# Mutating an antibody Fv against CyaY

The target is CyaY from Serratia proteamaculans, a bacterial relative of frataxin involved in iron-sulfur cluster assembly.

Target sequence: MNDSEFHQLADQLMLNIEETLDDFDGDADIDYETNGGVMTLSFENGTKIVINRQEPLHQVWLATKTGGYHFNYRDGVWLCDRSDRAFYPLLSEAASAQAGEEVKFA

Starting Fv: VH: QVQLVQSGAEVKKPGSSVKVSCKASGYTSKSNDIHWVRQAPGQGLEWMGIIDMSDGSAYYNQRFKGRVTITADESTSTAYMELSSLRSEDTAVYYCARVEGEIDALVYWGQGTLVTVSS VL: DIVMTQTPLSLSVTPGQPASISCRSSQSFDEILGLLGLHWYLQKPGQSPQLLIYKTSNRLSGVPDRFSGSGSGTDFTLKISRVEAEDVGVYYCMQTFQIEYTFGQGTKLEIK

Predicted starting complex, target first:
């Protein structure tokens, strides 16, 4: 993967998250802010989720209340480099726990 | 039971190269990354770079100005760090290190390899 | 590069007394990311570094509970509630907030 391909895929990932949150119709108030390559989700209980682009490694990093994860793009899926966990299910799990209701990303 | 065993101490002349090996054994996680860290005598720790053992992808600390090359042989679970155009300031102990699971910190460290650069 | 600044650089402690080591990052990236990317090591004389605390406050298995870590934003602290003779060595903080990873310059702990 070259830098341009990574940039495009990471942009798509960030946009997908933003669109999902913009369309979210649940009761939880989830704010997001993107500054440079860092997106921060803020939850009512004061916790956050951070999605960070590590351009030199062609990775997306995810920090949740309970864990930190690094993802490579493999065969059309963002996969954790230390487990075979996928990005969107993991983000959904963390966001749901921190929001107190189901929040689903795909 | 996870072990990182490094090659032995080396004495080198300025302008030459050194290649240090790090053999990993014992499986504890799916992490495939090996990091390299050096420490000059009486000085602090300096991160040199990282390699993904599964595909050989490496990233180098820019401070080494292209003098460092990190490679891997997945079949033998061995990583290599080569430092070229050696200077006396490169005299240091060189460590390999590895993370464990979802701990993002370097948990397992090799015993260190002293490289002495002297004329 | 993120610069990690430790204070003090040297510390001389009477056995049984507390010790406190500070680590400050040159950037405040994000509070939760900072908590996940700050780690503490001890290098005893003649040994490889050993991990003590990961993700700001989590003790690695086998590390005595007299060691604790805390912090947020740019400011992080390692505390030893009662220093023992085996605690002698150099303490380093390390950031993994972003590549390229960096260490603090180290704090040498000695017994009076």
């Amino acid at each position: 993967m070259n830098d341009s391909e990574f940039h495009q895929l990471a942009d798509q990932l960030m946009l997908n998250i933003e669109e999902t949150l913009d369309d979210f119709d649940g009761d939880a108030d989830i704010d997001y802010e993107t500054n440079g390559g860092v997106m921060t989700l803020s939850f009512e209980n004061g916790t956050k989720i951070v999605i960070n682009r590590q351009e030199p490694l062609h990775q997306v990093w995810l920090a949740t209340k309970t864990g930190g994860y690094h993802f490579n793009y493999r065969d059309g899926v963002w996969l954790c480099d230390r487990s075979d966990r996928a990005f969107y299910p993991l983000l959904s799990e963390a966001a749901s726990a921190q929001a107190g209701e189901e929040v689903k990303f795909a | 039971q996870v072990q990182l065993v490094q090659s032995g101490a080396e004495v080198k002349k300025p302008g030459s190269s050194v290649k240090v090996s790090c053999k990993a054994s014992g499986y504890t996680s799916k992490s495939n990354d090996i990091h390299w860290v050096r420490q000059a005598p009486g000085q602090g720790l300096e991160w040199m770079g990282i390699i993904d053992m599964s595909d050989g992808s490496a990233y180098y600390n820019q401070r080494f100005k292209g003098r460092v090359t990190i490679t891997a042989d997945e079949s033998t679970s061995t990583a290599y760090m080569e430092l070229s155009s050696l200077r006396s300031e490169d005299t240091a102990v060189y460590y390999c290190a590895r993370v464990e699971g979802e701990i993002d910190a370097l948990v397992y460290w090799g015993q260190g390899t002293l490289v002495t650069v002297s004329s | 590069d993120i610069v990690m600044t430790q204070t003090p650089l040297s510390l001389s402690v009477t056995p049984g007394q507390p010790a406190s080591i500070s680590c400050r990052s040159s950037q405040s990236f994000d509070e939760i990311l900072g908590l996940l990317g700050l780690h503490w090591y001890l290098q005893k004389p003649g040994q490889s570094p050993q991990l003590l605390i990961y993700k700001t406050s989590n003790r690695l298995s086998g590390v005595p509970d007299r060691f604790s870590g805390s912090g947020s934003g740019t400011d992080f602290t390692l505390k030893i509630s009662r220093v023992e003779a085996e605690d002698v060595g150099v303490y380093y903080c390390m950031q993994t907030f972003q590549i390229e990873y960096t260490f603090g310059q180290g704090t040498k702990l000695e017994i009076k």

The site lies mostly on the target's strands, which present nonpolar V50, W61 and A63 along with polar K48, N52, Q54 and R74. A helical segment adds P56 and L57, and the stretch from D81 to D84 carries both kinds of charge.

Binder residues are marked VH or VL, and numbering runs sequentially along each chain rather than following an antibody scheme. All structures and binding effects here are computed, and none has been measured.

## Trial 1: VH G101L and VL I32L

Together, VH G101L and VL I32L are predicted to be tolerated, with no gain, so the starting Fv remains the working design. In CDR-H3, leucine rests against target R82, which glycine only grazes. In CDR-L1, the side chain shifts from target K48 to V50 and A63. Salt bridges form and break elsewhere, so gains and losses may cancel.

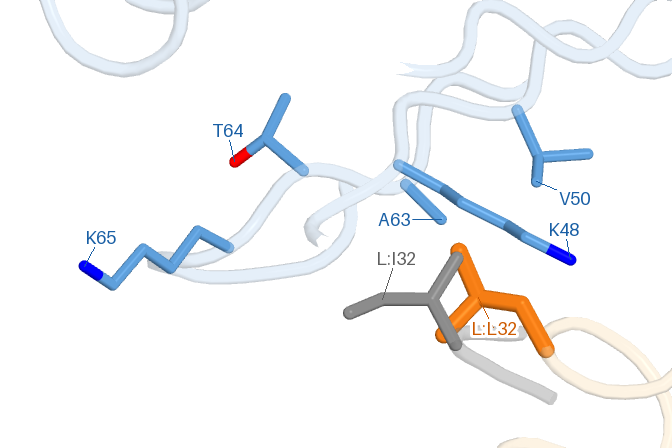
VL I32L is shown with the old side chain gray, the new one orange, and target K48, V50, A63, T64 and K65 blue. Only one of the repeated predictions is pictured each time, with dashes for its possible hydrogen bonds; the description keeps to bonds found in a majority of the models.

## Trial 2: VH Y59F and VL Q98L

With VH Y59F and VL Q98L, the design ranks lower. Beforehand, the CDR-H2 tyrosine lies against target P56 and L57, and the CDR-L3 glutamine brushes target Q54 and W61. Both mutations remove a polar group, but the variant cannot be placed reliably on the target, so its contacts offer no explanation.

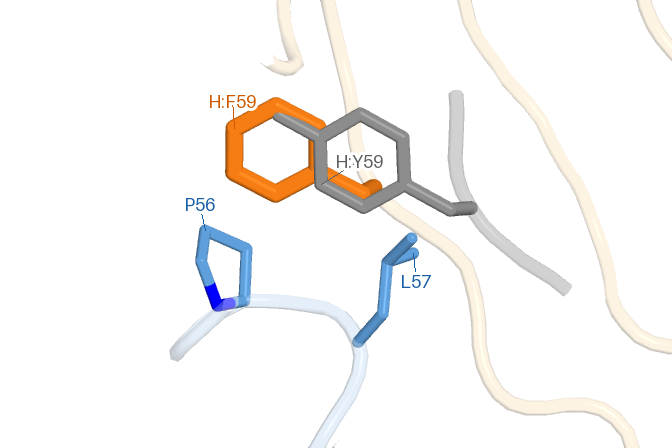
VH Y59F is shown beside target P56 and L57.

## Trial 3: VL I99V

VL I99V is predicted to be advantageous and enters the working design. Like isoleucine, this CDR-L3 valine makes a backbone hydrogen bond to target Q54 and sits against P56 and L57. A branched side chain one carbon smaller may fit more easily, although the unchanged contacts do not establish why.

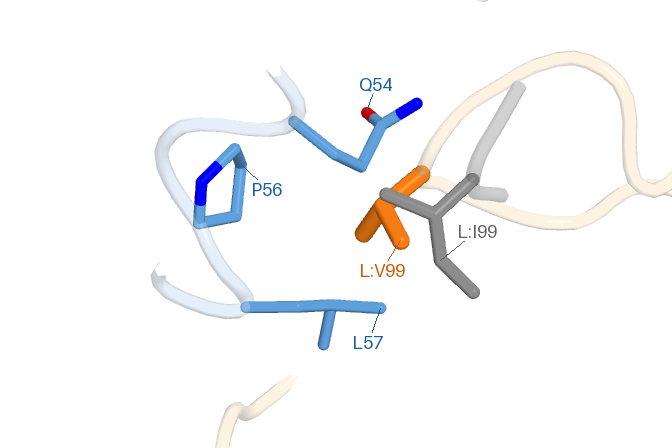
VL I99V appears with target Q54, P56 and L57.

## Trial 4: VL L35Y

VL L35Y leaves the ranking about level and is not kept. Neither residue at this CDR-L1 position holds a lasting contact with the target, so the added ring and hydroxyl apparently find no partner.

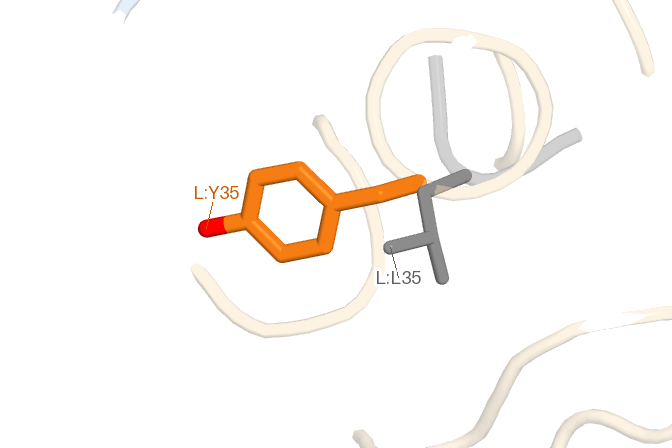
VL L35Y is shown with no target residue near enough to draw.

## Trial 5: VH I103A

VH I103A is predicted to be tolerated, and the working design stays as it is. The CDR-H3 isoleucine has no stable target contact, whereas alanine makes a backbone hydrogen bond to target R82. The loss of another, between VL F97 and target Q54, may offset it.

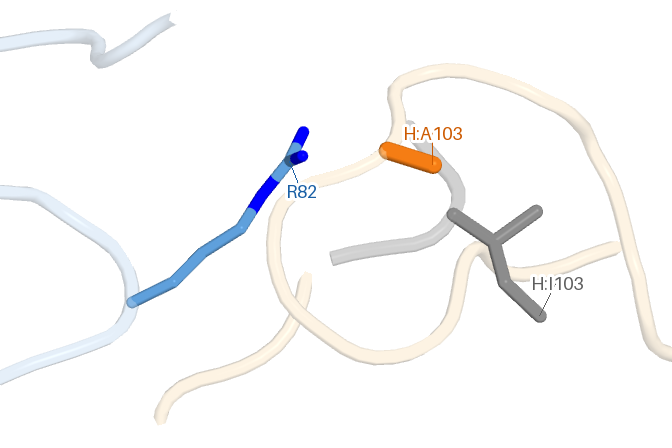
VH I103A is drawn next to target R82.

## Trial 6: VH S54D and VL I32L

The pair VH S54D and VL I32L comes out ahead in the prediction, and both are carried forward. The VL leucine gives up target K48, retains A63 and adds V50 and T64, suggesting that its branching suits this largely nonpolar patch. In CDR-H2, neither serine nor aspartate engages the target steadily. Credit cannot be divided, particularly as VL I32L brings no net gain with a different partner in trial 1.

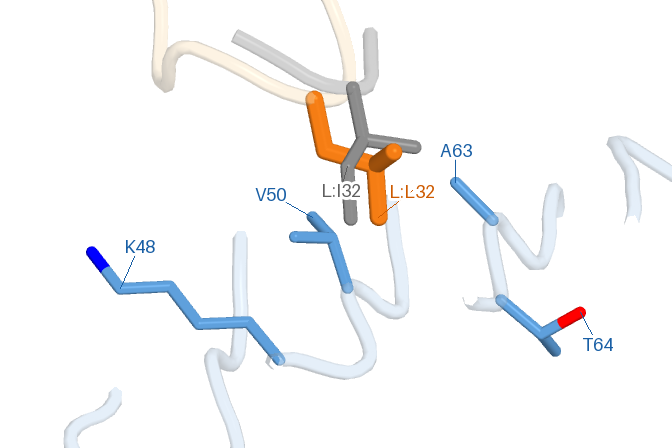
VL I32L is shown among target K48, V50, A63 and T64.

## Trial 7: VL Y101V

The modelled interaction gets weaker with VL Y101V, which is dropped. The CDR-L3 tyrosine lies against target W61, while valine has no steady contact. VL V99 picks up W61, but probably replaces an aromatic ring poorly. The salt bridge from VH D52 to target R74 also disappears.

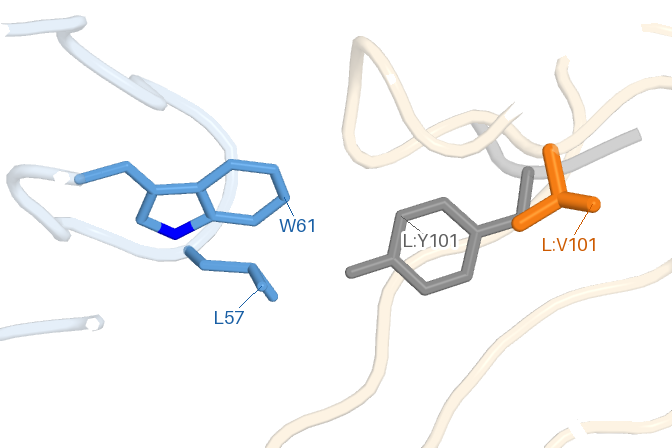
VL Y101V appears with target L57 and W61.

## Trial 8: VH V99E

VH V99E ranks alongside the working design and is not adopted. In CDR-H3, a glancing contact with target R82 becomes a salt bridge. The charges match, but the cost of stripping water from glutamate, together with lost hydrogen bonds to target H70 and Q54, may absorb the benefit.

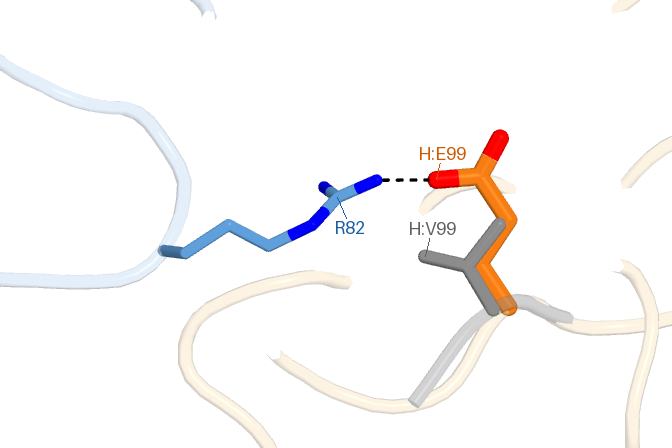
VH V99E is shown beside target R82.

## Trial 9: VH K30T

The prediction is essentially unmoved by VH K30T, so lysine stays. This CDR-H1 residue leans on target R82 and S83, whereas the shorter threonine only skims D81 and R82. Either that packing matters little, or a new hydrogen bond from VL D30 to target T40 may compensate.

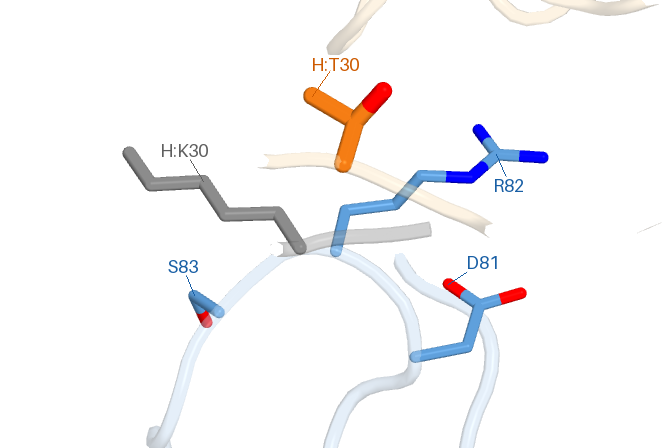
VH K30T is drawn with target D81, R82 and S83.

## Trial 10: VH S57L and VH G101L

Combining VH S57L with VH G101L is predicted to be damaging, and neither is kept. The CDR-H2 leucine just reaches target L57 and H58, where serine has no steady contact. The CDR-H3 leucine turns a faint touch on target R82 into packing and a backbone hydrogen bond. However, VH D104 loses its salt bridge to that arginine, and the positive VL K55 now lies near it. Poorer charge pairing may outweigh the added packing, though neither mutation is tested alone.

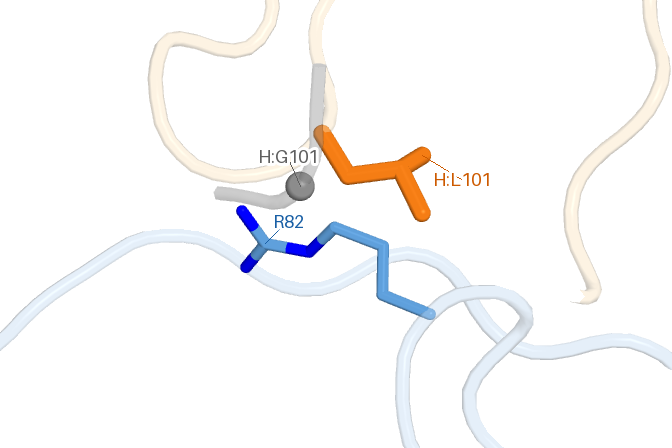
VH G101L appears next to target R82.

## Trial 11: VH Y59R and VL Y101F

The variant carrying VH Y59R and VL Y101F falls far behind in the prediction and is set aside. Arginine preserves the contact with target P56 and L57 and adds a hydrogen bond to the L57 backbone, while phenylalanine still meets target W61. These local contacts do not explain so large a drop. Losing the bridge from VH D52 to target R74 may contribute, as may the removal of either tyrosine.

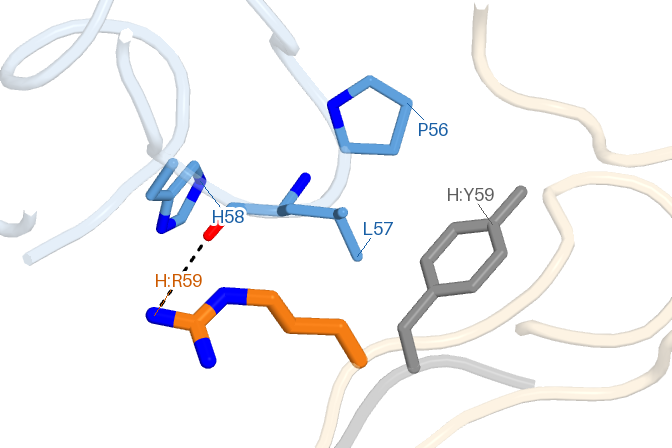
VH Y59R is shown with target P56, L57 and H58.

## Trial 12: VL Q98T

VL Q98T is far inferior by the score, so glutamine remains. Threonine hydrogen-bonds to target Q54, which glutamine hardly reaches. Yet VH D104 loses both its salt bridge to target R82 and its hydrogen bond to target H70. One possible reading is that branching close to the CDR-L3 backbone alters how the whole Fv sits.

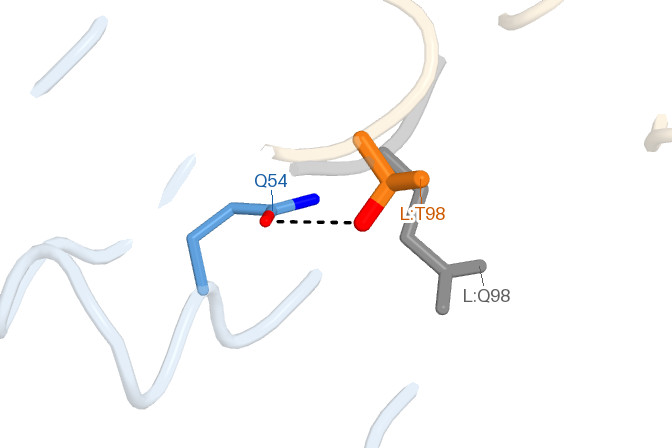
VL Q98T is drawn beside target Q54.

## Trial 13: VH S31N

VH S31N is predicted to be neutral and is not carried forward. In CDR-H1, asparagine settles against target R82, where serine only brushes D81 and R82. Contacts with target H70 and T64 lapse elsewhere, perhaps balancing the gain.

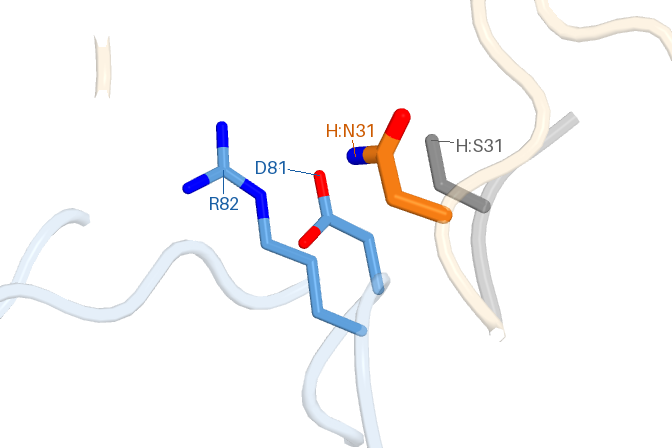
VH S31N appears with target D81 and R82.

## Trial 14: VL F97Y

With VL F97Y the modelled interaction gets stronger, and the mutation joins the working design. This CDR-L3 position keeps its backbone hydrogen bond to target Q54, and the new hydroxyl has no evident target partner. On the other chain, VH D54 gains a salt bridge to target R74, so the benefit may be indirect.

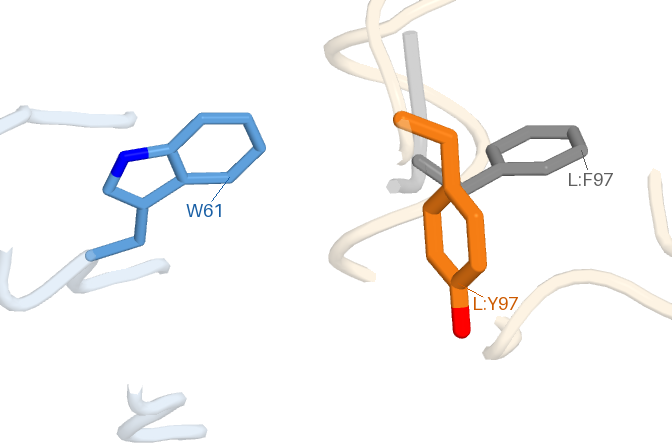
VL F97Y is shown near target W61.

## Trial 15: VL E31D

VL E31D ranks lower than the working design and is discarded. Neither acid at this CDR-L1 position touches the target consistently, leaving no local explanation. Elsewhere, VH D52 loses its bridge to target R74 and VH K30 brings a positive charge close to that arginine, which may account for the decline.

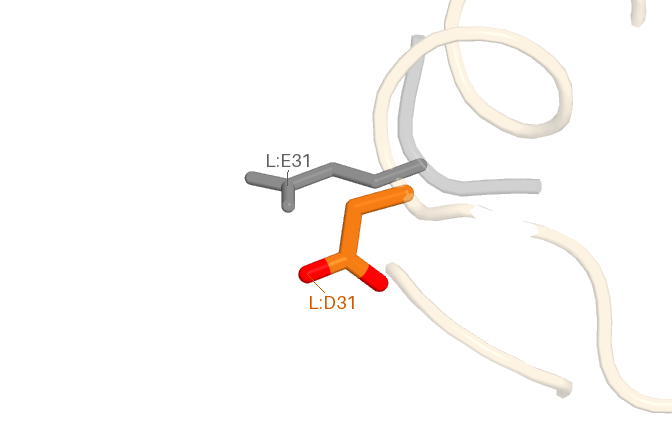
VL E31D is shown without target residues, as none is close enough.

## The design with VH S54D and VL I32L, F97Y and I99V

The best design overall is the one from trial 14. It ranks far higher than the start, and its interface is predicted with moderate confidence.

Final Fv: VH: QVQLVQSGAEVKKPGSSVKVSCKASGYTSKSNDIHWVRQAPGQGLEWMGIIDMDDGSAYYNQRFKGRVTITADESTSTAYMELSSLRSEDTAVYYCARVEGEIDALVYWGQGTLVTVSS VL: DIVMTQTPLSLSVTPGQPASISCRSSQSFDELLGLLGLHWYLQKPGQSPQLLIYKTSNRLSGVPDRFSGSGSGTDFTLKISRVEAEDVGVYYCMQTYQVEYTFGQGTKLEIK

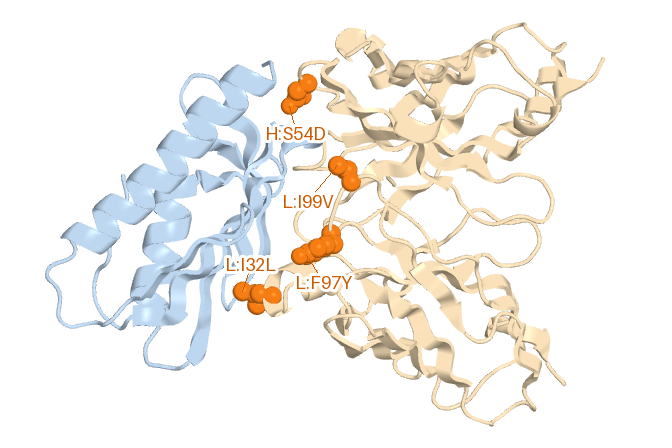
The whole complex is shown with the target pale blue, the binder pale orange and the side chains that differ from the start as orange spheres.

## What CyaY wants from a binder

The predictions favor aliphatic side chains over the target's nonpolar patches. VL L32, L33 and L36 between them cover target V50 and A63, while a compact valine at VL 99 joins VH Y59 on target P56 and L57. At VL 97, which makes a backbone hydrogen bond to target Q54, tyrosine is preferred to phenylalanine.

Around the target's arginines, the favored design places acids: VH D33 and D104 pair with target R82, and VH D52 and D54 with target R74, despite lying near the like-charged target D81. VH K30 supplies the opposite charge for target D84. Further contacts with target R82 bring no predicted gain in these trials.

The predictions argue against shrinking VL Y101 to valine, replacing VL Q98 with threonine or shortening VL E31 to aspartate. Keeping VH Y59 looks prudent, although it is only ever changed alongside another residue. Several lower-ranked variants gain a local contact while losing a salt bridge to target R74 or R82, so each mutation is best judged across the whole modelled interface.